Engineer: The target is a fungal peptidylprolyl isomerase: MFRRTIPLGSLRISSHQTLLTRRFHASAFNMGVTKETIKAGDGVNFPKKGDSVTMHYVGTFTKDGGKFDSSRDRGQPFVTKIGVGQVIKGWDEGVPQMSLGEKAKLFITYDYAYGERGHPAGIPPKADLTFEVELLKIN

The starting antibody Fv is: VH: QVQLVQSGAEVKKPGASVKVSCKAFGYTFTYYYIHWVRQAPGQGLEWVGWINLKSGKTNYAQKFQGRVTMTRDTSISTAYMELSRLRSDDTAVYYCARSNIRKLDPMYLDYWGQGTMVTVSS VL: DIQMTQSPSSVSASVGDRVTIACRASQSVGYALNWYQQRPGKAPQLLIYAASILESGVPSRFSGSGSGTDFTLTINSLQPEDFATYYCQQSDANPFTFGGGTKLEIK

Backbone model:
């Protein structure tokens, strides 16, 4: 549904150009991670590449809501460097969009998670993941 | 603080079975996995398998499939590895090691037991 | 199974030297690569996980780098206590295979 003919009265706009623009926007929506804010953070302090972040998280399979991992269950926040490949790509791109104190859901497609192979400790191939995350501390 | 203490050395004949224990101290046992890794004399490290200590689910290297059984008793924070139909080439030190449960980063073996020498000879 | 090839199999070096140890995977393992140190007669100890992250208490002279198939462990300013065998291990896929080891001998 991304092809359409632009009326002749529309200068400098063609069906190819309109279709490419729509496909570009659709591709942006398919970037592998989407953030949905649950509780706003401070709106000013965002993690930068290489920052140390302290987080709580609950990881569930998007397909059925089954929990596969939780820092809250362990009672210990998770600490990692962000933006440097130390965690899955969906976190590396999603967490920098969060401000300090924010609580959010990250909806992560499998290519931004554990891919075709999955995680050897029980995430199957091609698993889309949902994380409920809370940014507790930066550095 | 975190410590894994294994059972003592074993001498077995070919065809027998051995069961090695690994008792955990200083952490919440079921929040981690236990892996078993062996090392034949003068050789490198060989991964045998893991057990999820909460669920009891296991994964074994193919060469041990059908001969190894990994279990745990959560009431005493103890993991077990049983290897059956022993051969002389099963002679090795068998280590238990703890791995993180965090799936955001790769698994790694952060604490190791002291090792249990299993000798298989006639 | 993912094969892990370490090189060299042994290396001899002096205190203060810089030593590098290579590890190559037969297929990509992303960042799922760990390094262990084993002193003679002792259990292995974790040095580095996720290719480059030092385990708590590991001296900063140790560093790891690489991703995908090619990885290195570097020891800067070698110390006498670094005499040991070093193993890489991939943890991207079961079974979690180890490299063959690199024996580091101090002159």
């Amino acid at each position: 549904m991304f092809r359409r003919t632009i009326p002749l009265g529309s200068l400098r706009i063609s069906s190819h150009q309109t279709l490419l623009t729509r496909r570009f926007h659709a591709s942006a929506f398919n970037m592998g991670v989407t953030k949905e804010t649950i509780k706003a953070g401070d709106g000013v302090n965002f993690p930068k590449k290489g920052d140390s972040v302290t987080m709580h998280y609950v990881g569930t399979f998007t397909k059925d809501g089954g929990k596969f991992d939780s820092s809250r269950d362990r009672g210990q926040p998770f600490v990692t460097k962000i933006g440097v490949g130390q965690v899955i790509k969906g976190w590396d791109e999603g967490v920098p969009q969060m401000s300090l104190g924010e609580k959010a859901k990250l909806f992560i497609t499998y290519d931004y998670a554990y891919g075709e192979r999955g995680h050897p400790a029980g995430i199957p191939p091609k698993a889309d993941l949902t994380f409920e995350v809370e940014l507790l501390k930066i550095n | 603080q975190v410590q894994l203490v294994q059972s003592g050395a074993e001498v077995k004949k070919p065809g027998a079975s051995v069961k090695v224990s690994c008792k955990a101290f200083g952490y919440t046992f079921t929040y981690y996995y236990i892996h078993w890794v062996r090392q034949a004399p003068g050789q490198g490290l060989e991964w045998v398998g893991w057990i999820n200590l909460k669920s009891g689910k296991t994964n074994y290297a193919q060469k041990f499939q059908g001969r190894v059984t990994m279990t745990r008793d959560t009431s005493i924070s103890t993991a077990y590895m049983e290897l059956s139909r022993l051969r002389s080439d099963d002679t090795a030190v068998y280590y238990c090691a703890r791995s993180n449960i965090r799936k955001l980063d790769p698994m790694y073996l952060d604490y190791w037991g002291q090792g249990t020498m299993v000798t298989v000879s006639s | 199974d993912i094969q892990m090839t370490q090189s060299p199999s042994s290396v001899s070096a002096s205190v203060g030297d810089r030593v590098t140890i290579a590890c190559r995977a037969s297929q990509s393992v992303g960042y799922a690569l760990n390094w262990y140190q084993q002193r003679p007669g002792k259990a292995p100890q974790l040095l580095i996980y996720a290719a480059s992250i030092l385990e708590s208490g590991v001296p900063s002279r140790f560093s790891g780098s690489g991703s995908g198939t090619d990885f290195t462990l570097t020891i800067n300013s070698l110390q006498p206590e670094d005499f040991a065998t070093y193993y890489c291990q991939q943890s991207d896929a079961n079974p979690f295979t180890f490299g063959g080891g690199t024996k580091l001998e101090i002159k």

Analyst: All structures and outcomes here are computed predictions about the binding interface, not measurements.

Engineer: With each chain numbered sequentially, how does the VH K103R candidate fare against the starting design?

Analyst: It is predicted to fare far worse. VH K103, in CDR-H3, lies against target F68, D69, H119, A121 and I123. Its side chain hydrogen bonds to the backbone of target F68, while its own backbone bonds to target D69 and Y114. Arginine keeps the charge, but its broad, flat tip may fit this space less well. That is an inference, since the candidate has no reliable placement on the target.

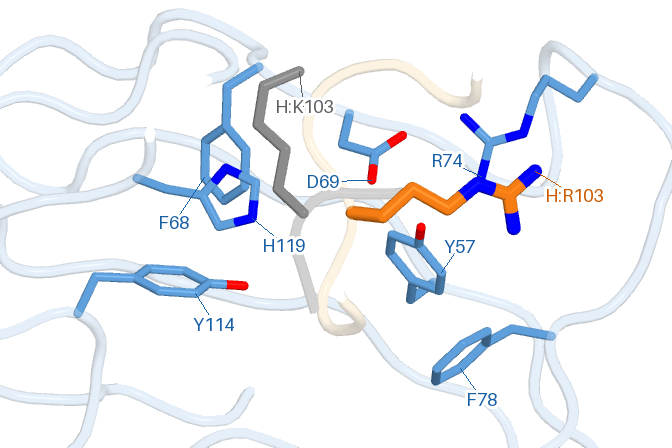
VH K103R is shown near target F68, D69, Y114 and H119, with the old side chain gray, the new one orange and target residues blue. In every panel, a dashed line is a polar contact in that particular model; the description keeps to bonds found in a majority of the models.

Engineer: Does VL F96W make this a weaker binder?

Analyst: Yes, it is predicted to be much weaker. VL F96, in CDR-L3, rests against target P120, a favorable pairing of an aromatic face with a proline ring. Tryptophan is also aromatic, so its extra bulk is the likelier problem, though its position remains uncertain.

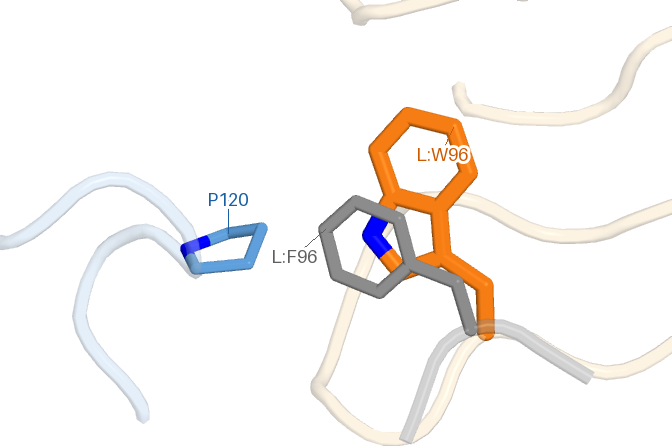
VL F96W is shown beside target P120.

Engineer: Does binding survive VH K103P intact?

Analyst: No, predicted binding weakens, and no dependable bound structure emerges. Proline lacks the long, charged side chain that reaches target F68. It also restricts the loop and has no backbone NH, which could disturb the backbone hydrogen bonding around target D69 and Y114.

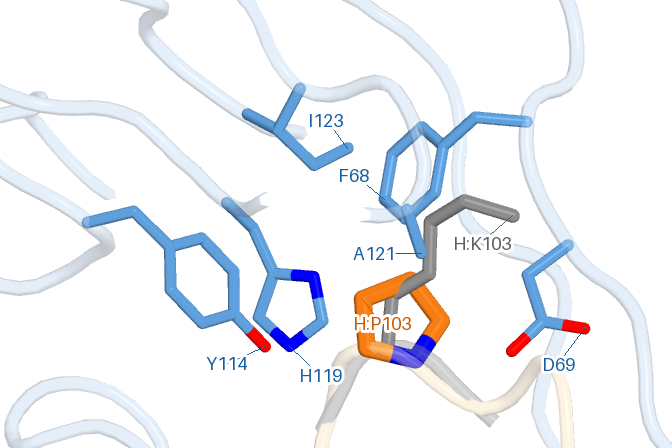
VH K103P is shown with target F68, D69, Y114 and I123.

Engineer: How does VH K103Y compare with the running best?

Analyst: It does worse in the predictions. Tyrosine offers plenty of surface, but it puts a rigid, neutral ring where a flexible lysine runs among target F68, H119, A121 and I123. Either shape or charge could be responsible, and the new contacts are too uncertain to tell.

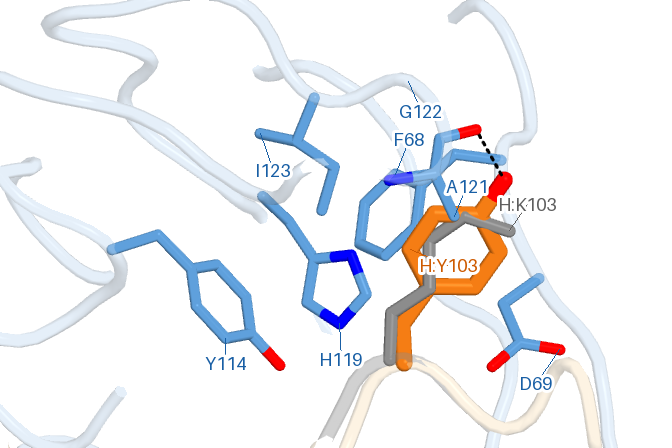
VH K103Y is shown among target F68, H119, A121 and I123.

Engineer: Does VL A93E weaken binding?

Analyst: Yes, it is expected to. VL A93, in CDR-L3, only grazes target R117 and P120. Glutamate might seem a natural partner for that arginine, but there is no trustworthy structure to support the pairing. VL D92 already forms a salt bridge with target R117, so a second acid next door may add only crowding or repulsion within the loop.

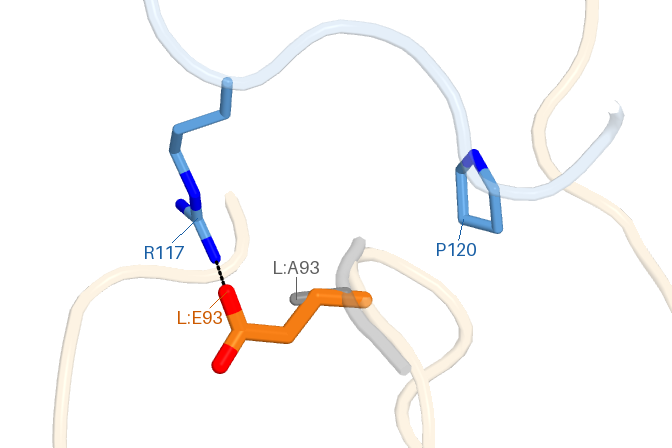
VL A93E is shown near target R117 and P120.

Engineer: Does binding hold up with VH W50I?

Analyst: No, computed binding falls sharply. VH W50, in CDR-H2, makes only glancing contact with target P120 and A121, which hardly explains so large a loss. Its broad ring may support the neighboring binding loops in a way the smaller, branched isoleucine cannot, but the candidate's bound arrangement is unresolved.

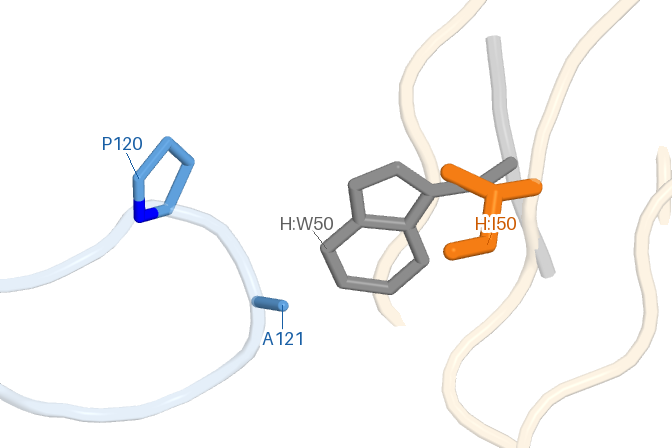
VH W50I is shown near target P120 and A121.

Engineer: How does the VH L104F candidate fare?

Analyst: It is predicted to fare worse than the running best. VH L104, in CDR-H3, occupies a hydrophobic pocket lined by target Y57, F78, I88, W91 and F131, and its backbone hydrogen bonds to target Y114. Phenylalanine is hydrophobic too, but larger and flatter. It cannot be placed with confidence, and a plausible reading is that the pocket selects for shape as well as chemistry.

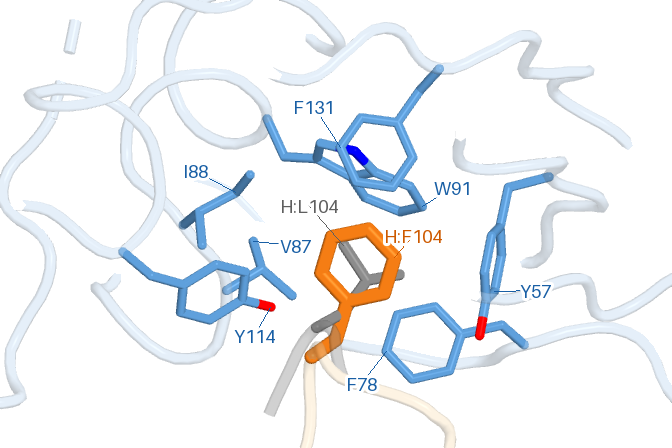
VH L104F is shown with target Y57, F78, I88, W91 and F131.

Engineer: Does VL Y31R make the antibody a weaker binder?

Analyst: No, it is predicted to be a stronger one, and this candidate becomes the running best. In CDR-L1, VL Y31 lies against target G85. Arginine keeps that contact and adds a hydrogen bond to the glycine's backbone, a natural role for a long side chain rich in donors. Elsewhere, VL Q27 gains a hydrogen bond to target R117, while VH K103 loses its bond to the backbone of target F68. The new VL bonds may outweigh that loss.

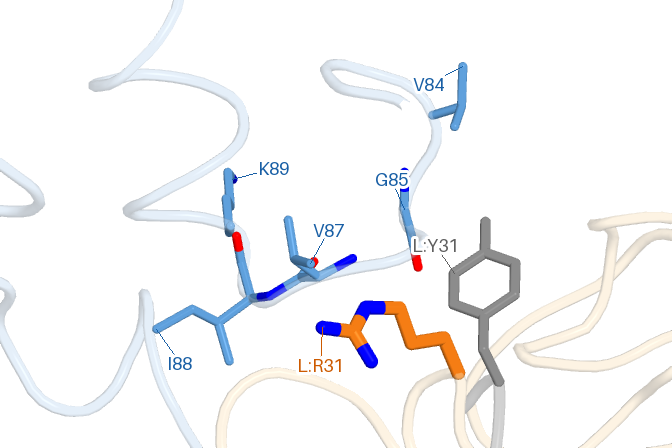
VL Y31R is shown beside target V84, G85 and V87.

Engineer: With VL R31 carried forward, does binding survive VH L104W intact?

Analyst: No, modelled binding weakens greatly. In the running best, VH L104 nestles among target Y57, F78, W91 and F131, and its backbone bonds to target Y114 and the backbone of I88. Tryptophan yields no convincing fit. Taken with the phenylalanine result, this suggests that larger rings cannot settle into the pocket while keeping those bonds aligned.

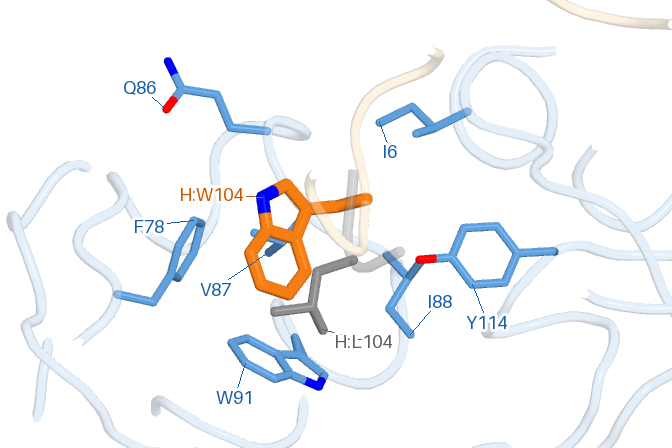
VH L104W is shown with target F78, I88, W91 and Y114.

Engineer: How does VH K103Q fare against the running best?

Analyst: The prediction is far worse. Here VH K103 contacts target F68, A121 and I123, with its backbone still bonded to target D69 and Y114. Glutamine is flexible and polar, but shorter and uncharged. Its contacts are unclear, though the outcome suggests that hydrogen bonding ability cannot substitute for lysine's reach or charge.

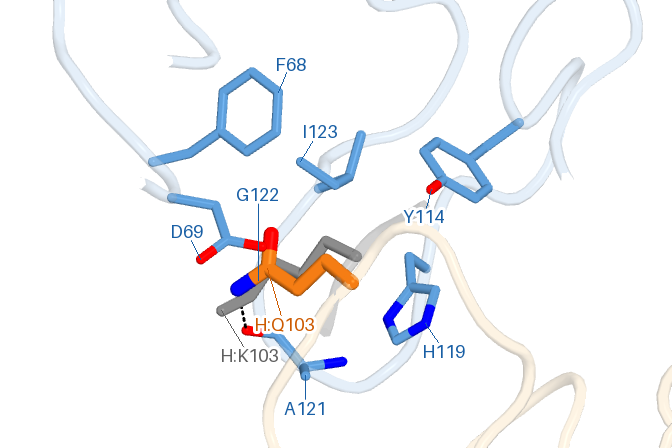
VH K103Q is shown with target F68, D69, A121 and I123.

Engineer: Is the binder weaker with VL S91W?

Analyst: Yes, it is expected to be far weaker. VL S91 is a small CDR-L3 residue that just brushes target P120. A light contact need not mean there is room to fill, and tryptophan may crowd the surrounding antibody loops. Without a reliable complex, the cause stays open.

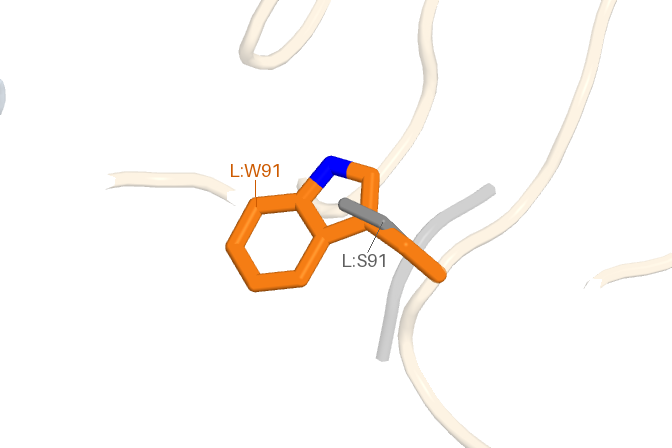
VL S91W is shown with no target residue close enough to be drawn.

Engineer: Does binding stay intact with VH K103R, now that VL R31 is present?

Analyst: No, it is predicted to weaken. This time the arginine can be placed. It keeps the backbone bonds to target D69 and Y114, touches target H119, A121 and I123, and adds a hydrogen bond to the backbone of A121. However, it gives up lysine's contact with target F68, and VL Q27 loses its bond to target R117. Keeping the charge and adding a bond apparently do not make up for the altered fit.

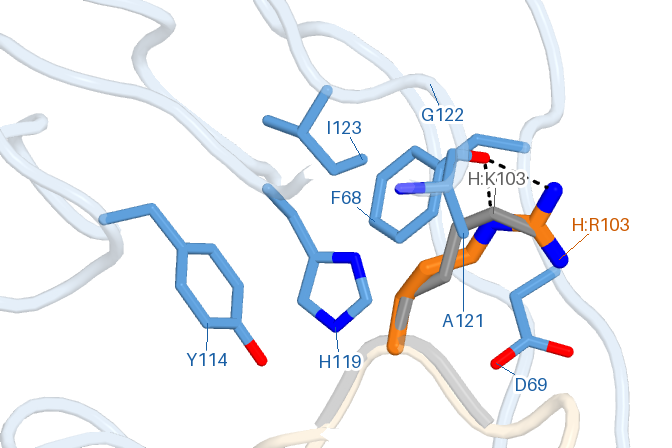
VH K103R is shown among target F68, H119, A121 and I123.

Engineer: How does VH Y31N compare with the running best?

Analyst: It fares better in the predictions, so this replacement is kept alongside VL R31. VH Y31, in CDR-H1, leans on R74 in a target helix, and the smaller asparagine preserves that contact. VH I101 now also meets target R74, and VH K103 regains its bond to the backbone of target F68, although VL Q27 loses its bond to target R117. Less bulk here may let CDR-H3 settle more comfortably.

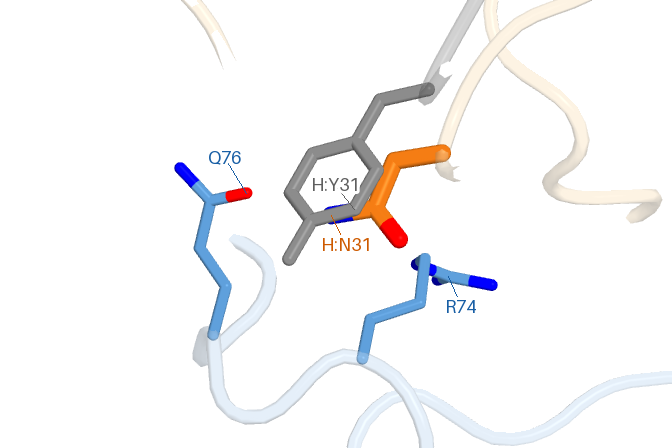
VH Y31N is shown beside target R74 and Q76.

Engineer: Does VL G30N make it a weaker binder?

Analyst: No, computed binding is stronger, and the replacement joins the running best. VL G30, in CDR-L1, has no consistent contact with the target. Asparagine only skims target R117, but the hydrogen bond from VL Q27 to that arginine returns. The benefit may be indirect, with a residue less flexible than glycine steadying the loop.

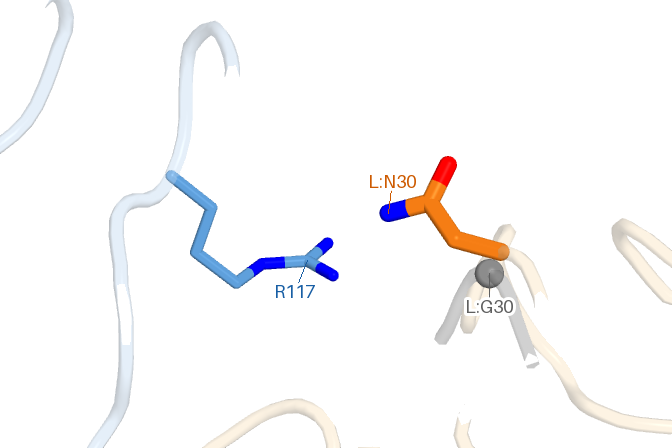
VL G30N is shown near target R117.

Engineer: Does binding survive VL D92F intact?

Analyst: No, predicted binding drops steeply. VL D92, in CDR-L3, sits against target R117 and forms a salt bridge with it. Phenylalanine still touches the arginine but cannot balance its charge. Backbone hydrogen bonds from VL S28 to target R117 and from VH D105 to target Y114 also disappear, suggesting that the charge pair helps position a wider part of the interface.

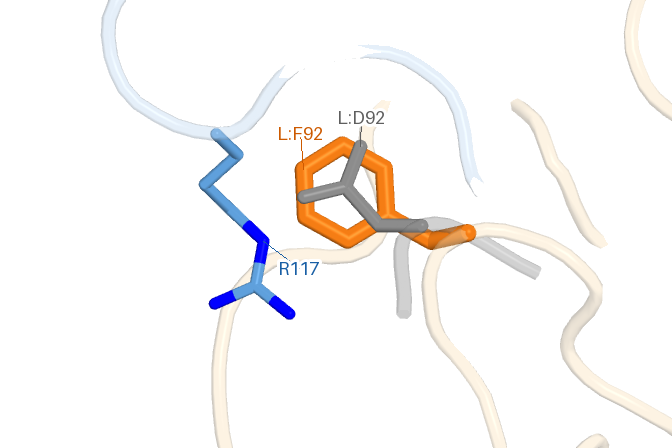
VL D92F is shown beside target R117.

Engineer: How does VH D105G fare against the running best?

Analyst: It is predicted to fare better, and it is kept. VH D105, in CDR-H3, hydrogen bonds to target Y114 and H119 through its backbone, and glycine does the same. VH K103 again loses its bond to the backbone of target F68, so the contacts do not explain the gain. Glycine may ease the loop's turn, or avoid the cost of partly burying an acid.

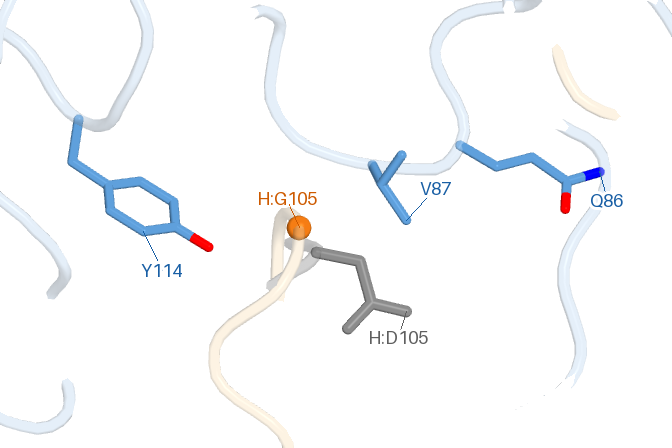
VH D105G is shown with target Q86, V87 and Y114.

Engineer: Which candidate is best overall?

Analyst: The one combining VH Y31N and D105G with VL G30N and Y31R. It ranks far above the start, with a confidently predicted interface, and its sequence is: VH: QVQLVQSGAEVKKPGASVKVSCKAFGYTFTNYYIHWVRQAPGQGLEWVGWINLKSGKTNYAQKFQGRVTMTRDTSISTAYMELSRLRSDDTAVYYCARSNIRKLGPMYLDYWGQGTMVTVSS VL: DIQMTQSPSSVSASVGDRVTIACRASQSVNRALNWYQQRPGKAPQLLIYAASILESGVPSRFSGSGSGTDFTLTINSLQPEDFATYYCQQSDANPFTFGGGTKLEIK

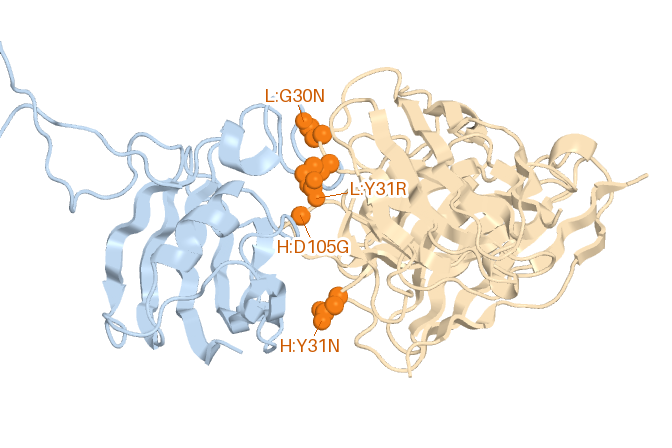
The whole final complex is shown with the target pale blue, the binder pale orange and side chains that differ from the start as orange spheres.

Engineer: What does this target want from a binder?

Analyst: The predictions favor a CDR-H3 with leucine at VH 104, in the pocket of target Y57, F78, W91 and F131, and lysine at VH 103, alongside target F68, A121 and I123. The lysine's side-chain hydrogen bond comes and goes among the better candidates, so its overall fit seems to matter more. The backbone of VH 103 to 105 bonds to target D69, I88, Y114 and H119, with glycine preferred over aspartate at VH 105.

Around that core, they favor an acid at VL 92 facing target R117, supported by hydrogen bonds from VL Q27 and S28. VL F96 and N94 meet target P120, while VH Y33 and M107 cover target A121. Asparagine is preferred at VH 31 and VL 30, and arginine at VL 31, although its contact with target G85 is not evident in the final complex.

The predictions argue against aromatic rings at VH 104, against arginine, proline, tyrosine or glutamine at VH 103, and against tryptophan at VL 91 or 96. They also disfavor trading the VL 92 salt bridge for a hydrophobic contact, adding glutamate at VL 93, or shrinking VH W50 to isoleucine, however little that tryptophan touches the target.